# Fitting an antibody to the helical face of a methyltransferase

The surface this antibody covers is mostly helical. One stretch offers alanines and an isoleucine, followed by a histidine and a pair of arginines, while another is rich in glutamate, lysine and arginine. The target is a bacterial SAM-dependent methyltransferase, and the binder is an antibody Fv.

Target sequence: METIKAALIAALHRRGIDGESLVPWFFPTIEDYSARLRRAGFVISYISLFPRPTPLPGDVSSWLETFAENFLGALPTAERPAFLKEVRETLRRKLCDANGNWTADYVRLRFAAQKPLA

Starting design: VH: EVQLVESGGDLVKPGGSLKLSCAASGFIFDDYYMSWVRQTPDKRLEWVATIEQFGSYTYYPDTVKGRFTISRDNAKNTLYLQMSSLKSEDTAMYYCTREYDEDPFLPGGLAYWGQGTSVTVSS VL: NIMMTQSPSSLAVSAGEKVTMNCKSSQSVLFSYFKKNLLAWYQQKPGQSPKLLIYWASTRYSGVPDRFTGSGSGTDFTLTISSVQTEDLAVYYCHQYWSNPSPTFGGGTKLEIK

Computed backbone of the complex, before any changes:
């Protein structure tokens, strides 16, 4: 997701839009997740993110339409198809192999946390 | 080898029109944003227009917006600048340019320039 | 628009001397997400098109001699030529291509060799 996020932010920047301010909560950091667990009363033993490259069943266009809504909301409706095409082609160079297979650079959160007995 | 060759520069009267062309070779043309940059007689450089890889997004400074139209024909590897309502202030050497993309997200500046085509707007 | 101010407008030095020229932007050209200043330096020799020297404020373009060094961050940038050669006679331009898709150039610094 870091590569996909970077492509979205760079393409918005070309249009004069601060894409970093539009990053939604579904791109969490370790700090963000730790804070949520502590607010719920847990004590964290460990928390980490690790890479999980995930094959996509096609190109990233369907994913972008579903998951990039916050970024697309910064654009006039008429400009959105061209923006998605640009982002998809930029990502093709990073996430698509010579055989046309796409892989998303997803990460998986793992943690151990325990809520103290009262 | 990347090559950009501009043509179509001429002497025109104020209020006239002119279309510039840039023939591109040595790279996959539709992978890149393309721009026009002009150099006025006092040697100042001024950005004129930029076009997205597929021609769906274009942008201009206020000085030329509404008078100039950048376009591209990806089948012919050619960039265009249609100029209308020309003013004496538009007198310049016009360069076709392409970004350096060591990183596909973040360009490194304008590594490729043509040799320019001269436009003179004079009574 | 981001205004770019170069200084000095011209200077003359002897071959082998160190040269420093400055570029100041009216606002930061740092792209915070990528941690890169979107600033470039160009050399234009008499009768030629501009040629890229430095991008991202401090990265030398391919084939540029290591006597050319770019430095600075945010709003204040410097091009240094550590030992000027006679072929370095040119006008030098800085260029910002940060946000507002309105890239702007500095007015140039003309370098002459005594």
């Amino acid at each position: 997701m870091e590569t996909i996020k970077a492509a979205l932010i760079a393409a918005l920047h070309r249009r004069g839009i601060d894409g970093e301010s539009l990053v939604p909560w579904f791109f969490p950091t370790i700090e963000d997740y730790s804070a949520r667990l502590r607010r719920a009363g847990f004590v964290i033993s460990y928390i980490s993110l690790f890479p999980r490259p995930t094959p996509l069943p096609g190109d990233v266009s369907s994913w972008l339409e579903t998951f990039a809504e916050n970024f697309l909301g910064a654009l006039p409706t008429a400009e959105r198809p061209a923006f998605l095409k640009e982002v998809r082609e930029t990502l093709r160079r990073k996430l698509c192999d010579a055989n046309g297979n796409w892989t998303a650079d997803y990460v998986r959160l793992r943690f151990a946390a325990q809520k103290p007995l009262a | 080898e990347v090559q950009l060759v501009e043509s179509g520069g001429d002497l025109v009267k104020p209020g006239g029109s002119l279309k510039l062309s840039c023939a591109a070779s040595g790279f996959i043309f539709d992978d890149y944003y393309m721009s026009w940059v002009r150099q006025t007689p006092d040697k100042r450089l001024e950005w004129v227009a930029t076009i997205e890889q597929f021609g769906s997004y274009t942008y201009y400074p206020d000085t030329v917006k509404g008078r100039f139209t950048i376009s591209r024909d990806n089948a012919k590897n050619t960039l265009y600048l249609q100029m209308s309502s020309l003013k004496s202030e538009d007198t310049a050497m016009y360069y076709c340019t392409r970004e350096y993309d060591e990183d596909p997200f973040l360009p490194g500046g304008l590594a490729y320039w043509g040799q320019g085509t001269s436009v003179t707007v004079s009574s | 628009n981001i205004m770019m101010t170069q200084s000095p407008s011209s200077l003359a030095v002897s071959a082998g001397e160190k040269v420093t020229m400055n570029c100041k932007s009216s606002q930061s050209v740092l792209f915070s997400y990528f941690k890169k200043n979107l600033l470039a330096w160009y050399q234009q020799k008499p009768g030629q098109s501009p040629k890229l020297l430095i991008y991202w404020a401090s990265t030398r373009y391919s084939g540029v001699p290591d006597r050319f060094t770019g430095s600075g961050s945010g709003t204040d940038f410097t091009l240094t030529i550590s030992s000027v050669q006679t072929e370095d006679l040119a006008v030098y331009y800085c260029h910002q291509y940060w946000s507002n898709p309105s890239p702007t150039f500095g007015g140039g610094t003309k370098l002459e060799i005594k």

All structures here, and all verdicts on whether binding grows, fades or holds steady, are computed rather than measured. Binder residues carry the label VH or VL and are numbered sequentially along each chain; unlabelled residues belong to the target. Each candidate is compared with the parent sequence, meaning the best design so far.

## The loops around Arg14 and its neighbours

Q: VH Tyr33 lies against Arg14 and hydrogen-bonds to Glu86, VH Phe54 rests on Lys85 and Glu89, and VL Pro101 has no stable contact. What do VH Tyr33Asp, VH Phe54Ser and VL Pro101Ala do?

A: The predicted effect is strongly negative, and the complex cannot be modelled reliably. Losing both aromatic rings and putting an acid near Glu86 are plausible causes.

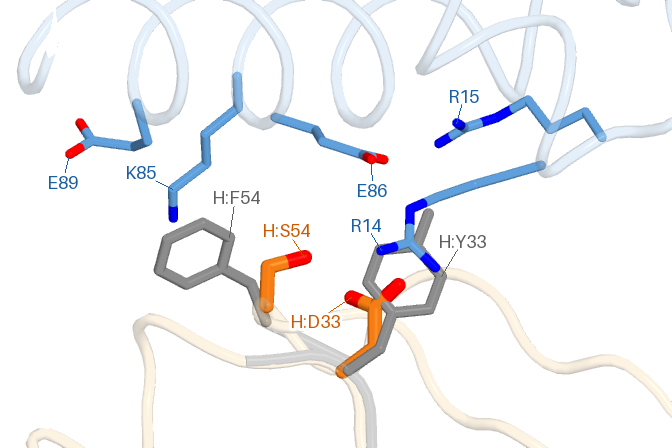
VH Tyr33Asp and VH Phe54Ser overlaid on the parent's pose, with old side chains gray, new ones orange, and target residues including Arg14, Lys85 and Glu86 blue. These views use one predicted model apiece and draw its polar contacts as dashes; only those that persist from model to model count as bonds in the text.

Q: VL Leu38 only grazes His13. Does VL Leu38Ile matter?

A: Predicted binding is essentially unchanged, and the parent sequence stays. Isoleucine makes no lasting contact, suggesting that the original touch contributes little.

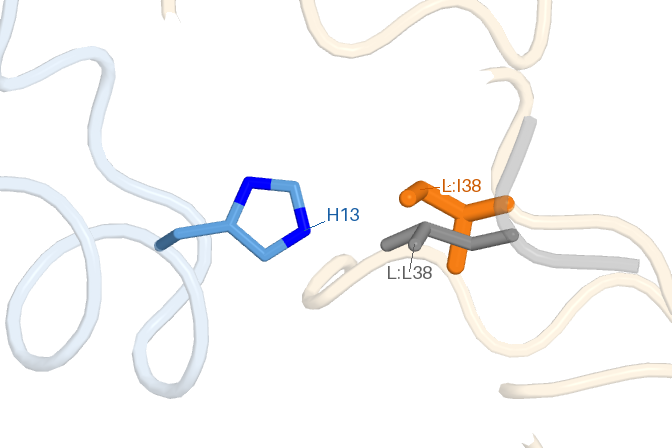
VL Leu38Ile beside His13.

Q: VH Asp31 forms a salt bridge with Arg92, VH Pro107 brushes Arg14, and VL Asn100 skims Gly16. How do VH Asp31Thr, VH Pro107Glu and VL Asn100Tyr fare?

A: This candidate is predicted to bind far more weakly. Its placement is uncertain, so contacts cannot explain why.

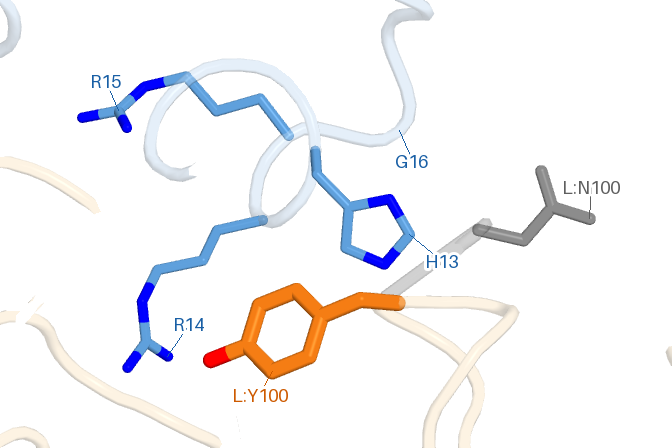
VL Asn100Tyr overlaid on the parent's pose, near Arg14, Arg15 and Gly16.

Q: What about VH Asp31Pro, replacing the partner of Arg92, together with VL Pro101Lys, where proline has no regular contact?

A: The predicted effect is positive, and both substitutions enter the parent sequence. VH Pro31 gives up the salt bridge, VL Lys101 settles against Arg15, and VH Tyr57 gains packing and hydrogen bonds with Glu79. The bridge appears dispensable, though neither substitution can be credited alone.

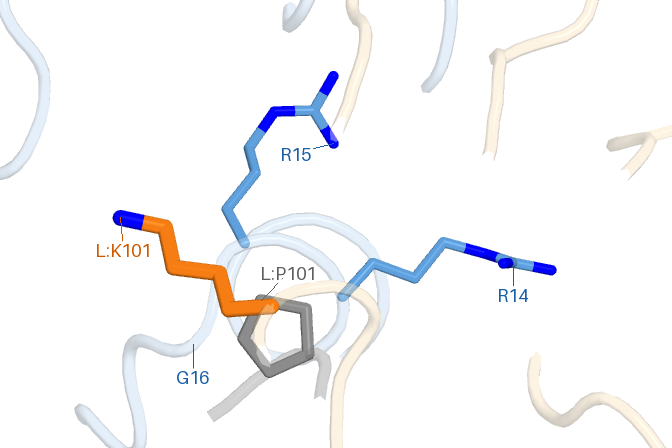
VL Pro101Lys with Arg14, Arg15 and Gly16.

Q: Arg14 touches VH Tyr33, pairs with VH Glu99 and now shares a backbone hydrogen bond with VL Asn100. What follows from VH Tyr33Gln, VH Glu99Gln and VL Asn100Gln?

A: Much weaker binding is predicted, with no dependable bound structure. Glutamine can hydrogen-bond, but probably cannot stand in for the ring and negative charge around this arginine.

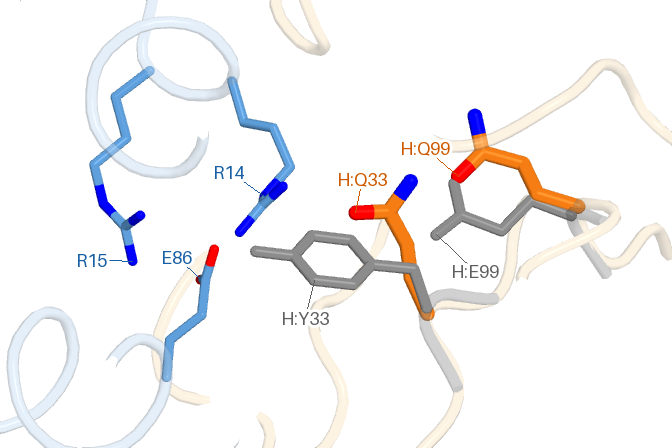
VH Tyr33Gln and VH Glu99Gln with Arg14, Arg15 and Glu86.

## The VL aromatics and the VH side of the interface

Q: VL Tyr33 covers Lys5, Ala6, Ile9 and Glu20, while VL Trp98 holds His13 through packing and a backbone hydrogen bond. What happens with VL Tyr33Asn and VL Trp98Ala?

A: The predicted effect is large and negative, and no convincing complex emerges. The smaller side chains likely leave the helix's nonpolar surface uncovered.

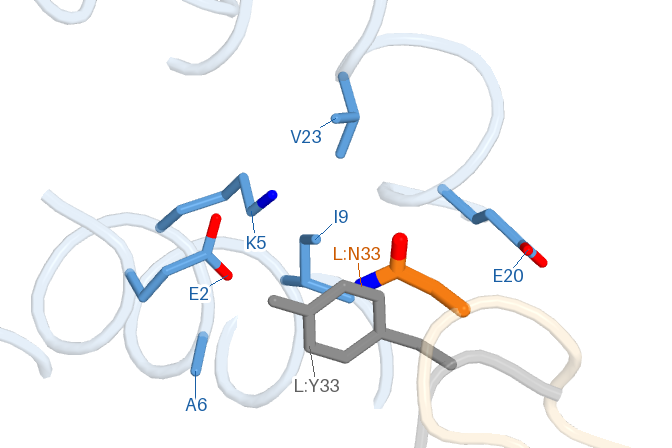
VL Tyr33Asn near Lys5, Ala6, Ile9 and Glu20.

Q: VH Ser56 makes glancing contact with Ala82. What does VH Ser56Gly change?

A: The candidate is predicted to bind more tightly and becomes the parent sequence. Glycine still hardly meets Ala82, but VH Glu52 gains a salt bridge with Arg15, and VL Asn100 a hydrogen bond to the Arg14 backbone. VH Tyr57 loses its Arg15 contact and its hydrogen bonds to Glu79. Glycine's backbone freedom may let the loop settle differently.

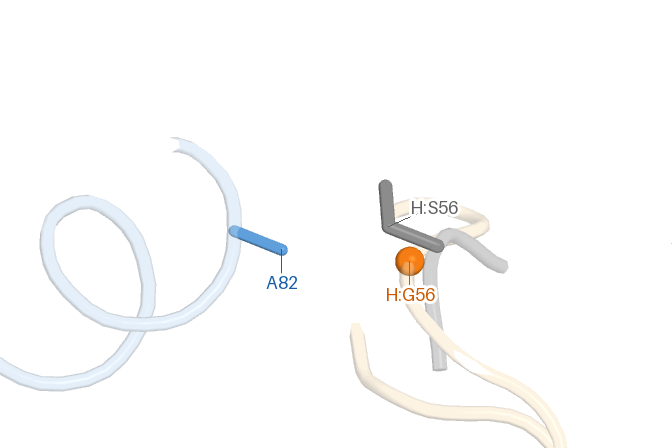
VH Ser56Gly beside Ala82.

Q: VH Asp101 pairs with Arg93, VL Tyr33 covers the patch around Ile9, and VL Phe34 sits over Ala6 and Ala10. How do VH Asp101Phe, VL Tyr33Glu and VL Phe34Leu perform?

A: Predicted binding is far weaker, with the Fv's position unresolved. Removing a salt bridge while bringing an acid near Glu20 could disturb both helical stretches at once.

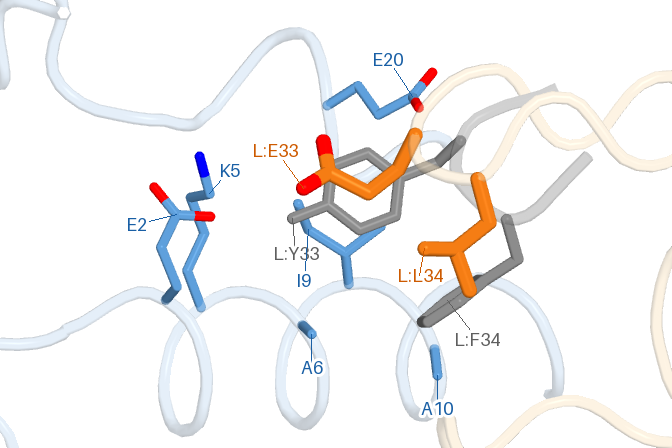
VL Tyr33Glu and VL Phe34Leu near Ala6, Ile9, Ala10 and Glu20.

Q: VH Phe54 leans on Lys85 and Glu89, VL Ser32 just reaches Glu20, and VL Ser99 adjoins Arg14. What comes of VH Phe54Tyr, VL Ser32Phe and VL Ser99Glu?

A: Their predicted effect is sharply negative. Larger replacements for the serines might crowd the interface, but there is no trustworthy structure to confirm it.

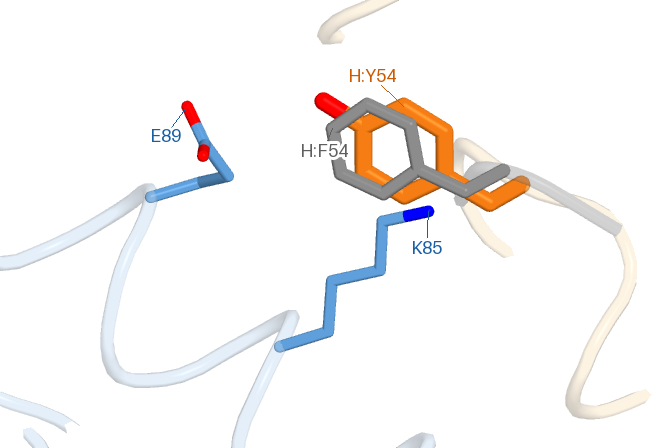
VH Phe54Tyr with Lys85 and Glu89.

Q: VH Tyr33 now hydrogen-bonds to both Arg14 and Glu86, and VL Phe34 covers Ala6 and Ala10. What do VH Tyr33Leu and VL Phe34Arg bring?

A: The pair is predicted to bind more weakly. VH Leu33 still touches Arg14 but loses the hydrogen bonds and Glu86, while VL Arg34 finds no steady partner. Leucine lacks a hydroxyl and alanines offer a charge little, which probably outweighs new bonds from VL Asn100 and VL Lys101.

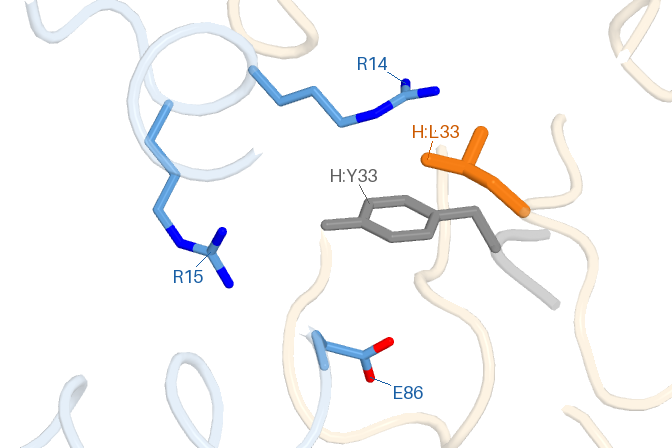
VH Tyr33Leu with Arg14, Arg15 and Glu86.

Q: With VH Gly56 grazing Ala82 and VL Phe34 over Ala6 and Ala10, what is the effect of VH Gly56Arg plus VL Phe34Ser?

A: A large loss of binding is predicted. VH Arg56 presses against Ala82, but VL Ser34 lets go of the alanines, and the bridge from VH Glu52 to Arg15 disappears. Either substitution could be responsible.

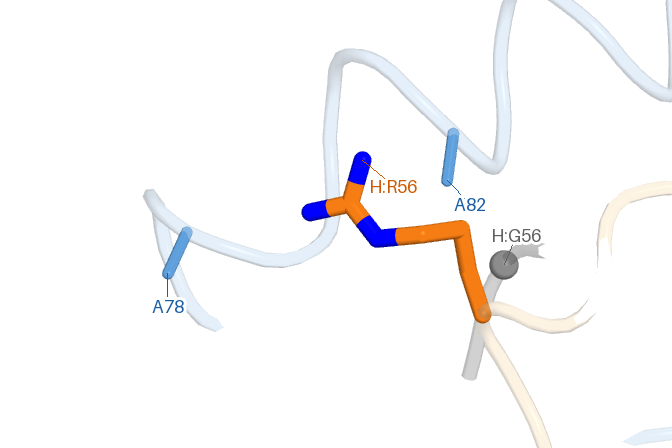
VH Gly56Arg near Ala78 and Ala82.

## CDR-H3 and the basic side chains

Q: VH Phe105 spans both helical stretches, touching Thr3, Ala6, Ala7, Thr90 and Lys94. How does VH Phe105Ile compare?

A: The predicted effect is neutral, so the parent sequence keeps phenylalanine. Isoleucine retains Ala6, Ala7 and Lys94, while Arg15 trades its VH Glu52 bridge for contact with VH Tyr57. A nonpolar side chain without a ring seems sufficient here.

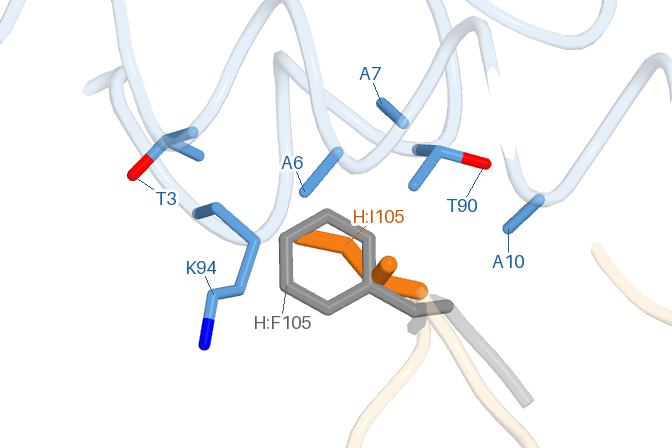
VH Phe105Ile among Thr3, Ala6, Ala7, Thr90 and Lys94.

Q: VH Asp101 holds Arg93 by a salt bridge and a backbone hydrogen bond, VH Glu102 brushes the same arginine, and VL Phe34 covers its alanines. What about VH Asp101Asn, VH Glu102Leu and VL Phe34Leu?

A: Together they have a negative predicted effect. VH Asn101 scarcely reaches Arg93, and neither leucine engages the target consistently. Lost charge pairing and lost alanine coverage may both contribute.

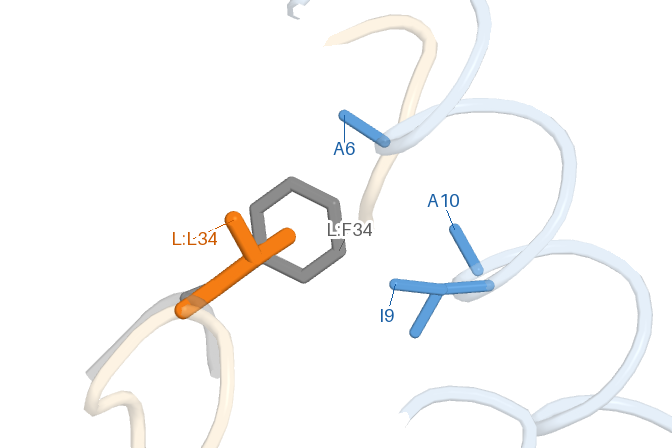
VL Phe34Leu with Ala6, Ile9 and Ala10.

Q: VH Phe54 lies along Lys85 and Glu89, and VH Pro107 against Arg14. What do VH Phe54Asp and VH Pro107Asp do?

A: The candidate is predicted to bind much more weakly, even though the aspartates form salt bridges with Lys85 and Arg14, respectively. The Glu89 contact is lost. The new ion pairs may not repay the cost of shedding water, ring packing and proline's rigidity.

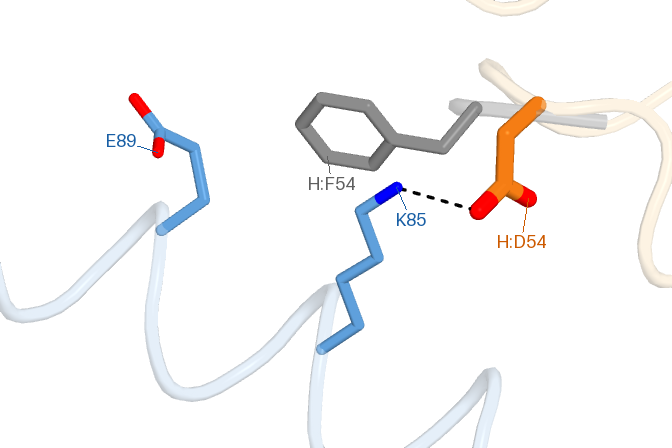
VH Phe54Asp with Lys85 and Glu89.

Q: VH Tyr33 bonds to Arg14 and Glu86, VH Glu99 pairs with Arg14, and VL Phe31 covers Ile9, Ala10 and His13. How do VH Tyr33Trp, VH Glu99Gln and VL Phe31Thr fare?

A: Predicted binding falls steeply, leaving no credible docked arrangement. Tryptophan is aromatic but bulkier and lacks the hydroxyl; the missing charge or the missing VL ring could matter as much.

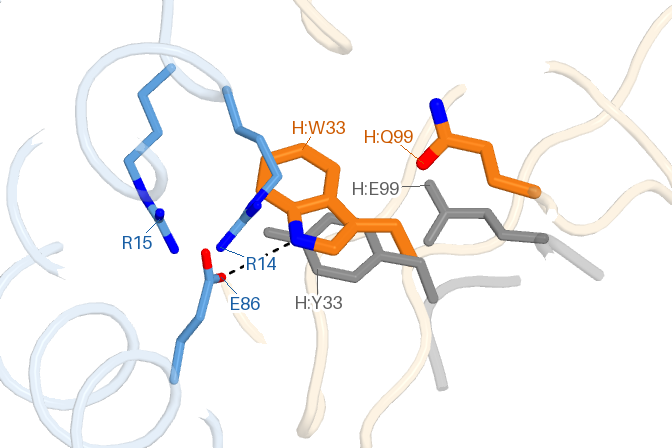
VH Tyr33Trp and VH Glu99Gln near Arg14, Arg15 and Glu86.

Q: What does VH Glu99Ile do on its own, replacing the salt-bridge partner of Arg14?

A: The predicted effect is negative. Isoleucine makes no stable contact, and Arg14 also loses its packing with VH Pro107 and a hydrogen bond from VL Asn100. This single substitution suggests that the acid helps organize the interface around Arg14.

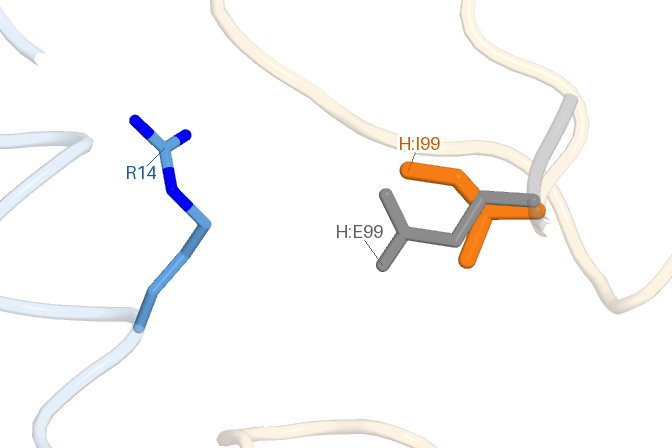
VH Glu99Ile beside Arg14.

Q: VH Tyr57 rests on Glu79, VH Phe105 spans the helices, and VL Ser99 touches Arg14. What results from VH Tyr57Ser, VH Phe105Ile and VL Ser99Thr?

A: This candidate is predicted to bind more tightly, and all three substitutions are kept. VL Thr99 reaches both His13 and Arg14, VH Ile105 contacts Ala6, Ala7, Thr90 and Lys94, and VH Ser57 only skims Glu79. Nearby, VH Gln53 meets Glu86 and VH Pro104 meets Thr90. Since the isoleucine alone is neutral, the gain probably comes from the other substitutions or the combination.

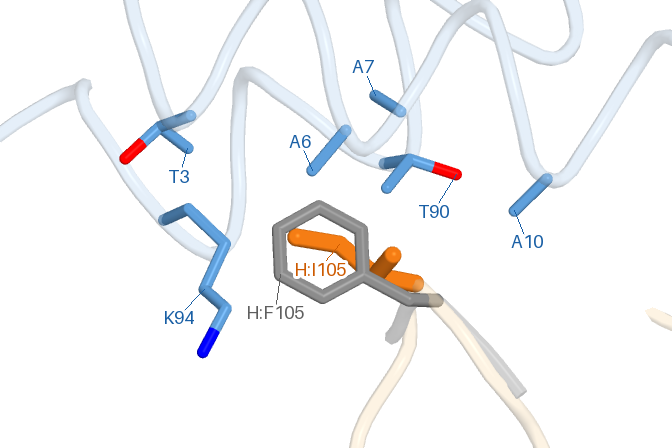
VH Phe105Ile with Ala6, Ala7, Thr90 and Lys94.

## The whole interface

That last candidate is the best overall: VH: EVQLVESGGDLVKPGGSLKLSCAASGFIFDPYYMSWVRQTPDKRLEWVATIEQFGGSTYYPDTVKGRFTISRDNAKNTLYLQMSSLKSEDTAMYYCTREYDEDPILPGGLAYWGQGTSVTVSS VL: NIMMTQSPSSLAVSAGEKVTMNCKSSQSVLFSYFKKNLLAWYQQKPGQSPKLLIYWASTRYSGVPDRFTGSGSGTDFTLTISSVQTEDLAVYYCHQYWTNKSPTFGGGTKLEIK

It carries VH Asp31Pro, VH Ser56Gly, VH Tyr57Ser, VH Phe105Ile, VL Ser99Thr and VL Pro101Lys. It is predicted to bind far more tightly than the starting design, with moderate confidence in the modelled interface.

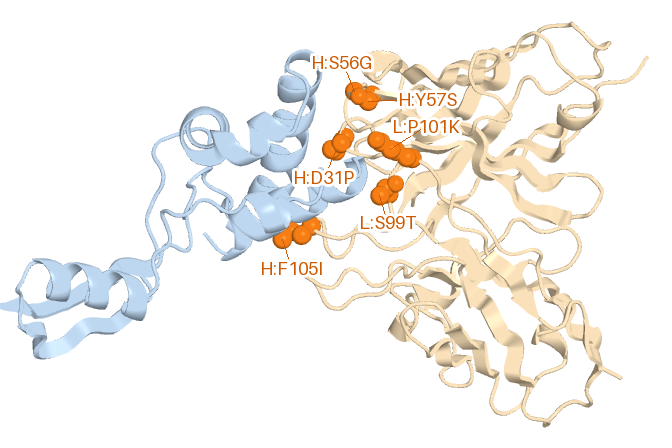
The final complex, with the target pale blue, the binder pale orange, and side chains that differ from the start as orange spheres.

The predictions favor aromatic coverage of the helix from Lys5 to His13, supplied by VL Phe31, VL Tyr33, VL Phe34 and VL Trp98. They also favor VH Tyr33 between Arg14 and Glu86, and VH Phe54 across Lys85 and Glu89. These rings are only ever replaced alongside other residues, so their individual importance is inferred.

The target's arginines are best met by the acids already in place: VH Glu99 for Arg14, the clearest case, along with VH Asp101 for Arg93 and VH Glu52 for Arg15. Glycine is favored at VH 56, and either phenylalanine or isoleucine suits VH 105. Serine at VH 57 with threonine at VL 99, and proline at VH 31 with lysine at VL 101, are supported only within their combinations.

The predictions argue against neutralizing the partners of Arg14 and Arg93, putting small or charged side chains over Ala6 and Ala10, and trading established packing for extra salt bridges.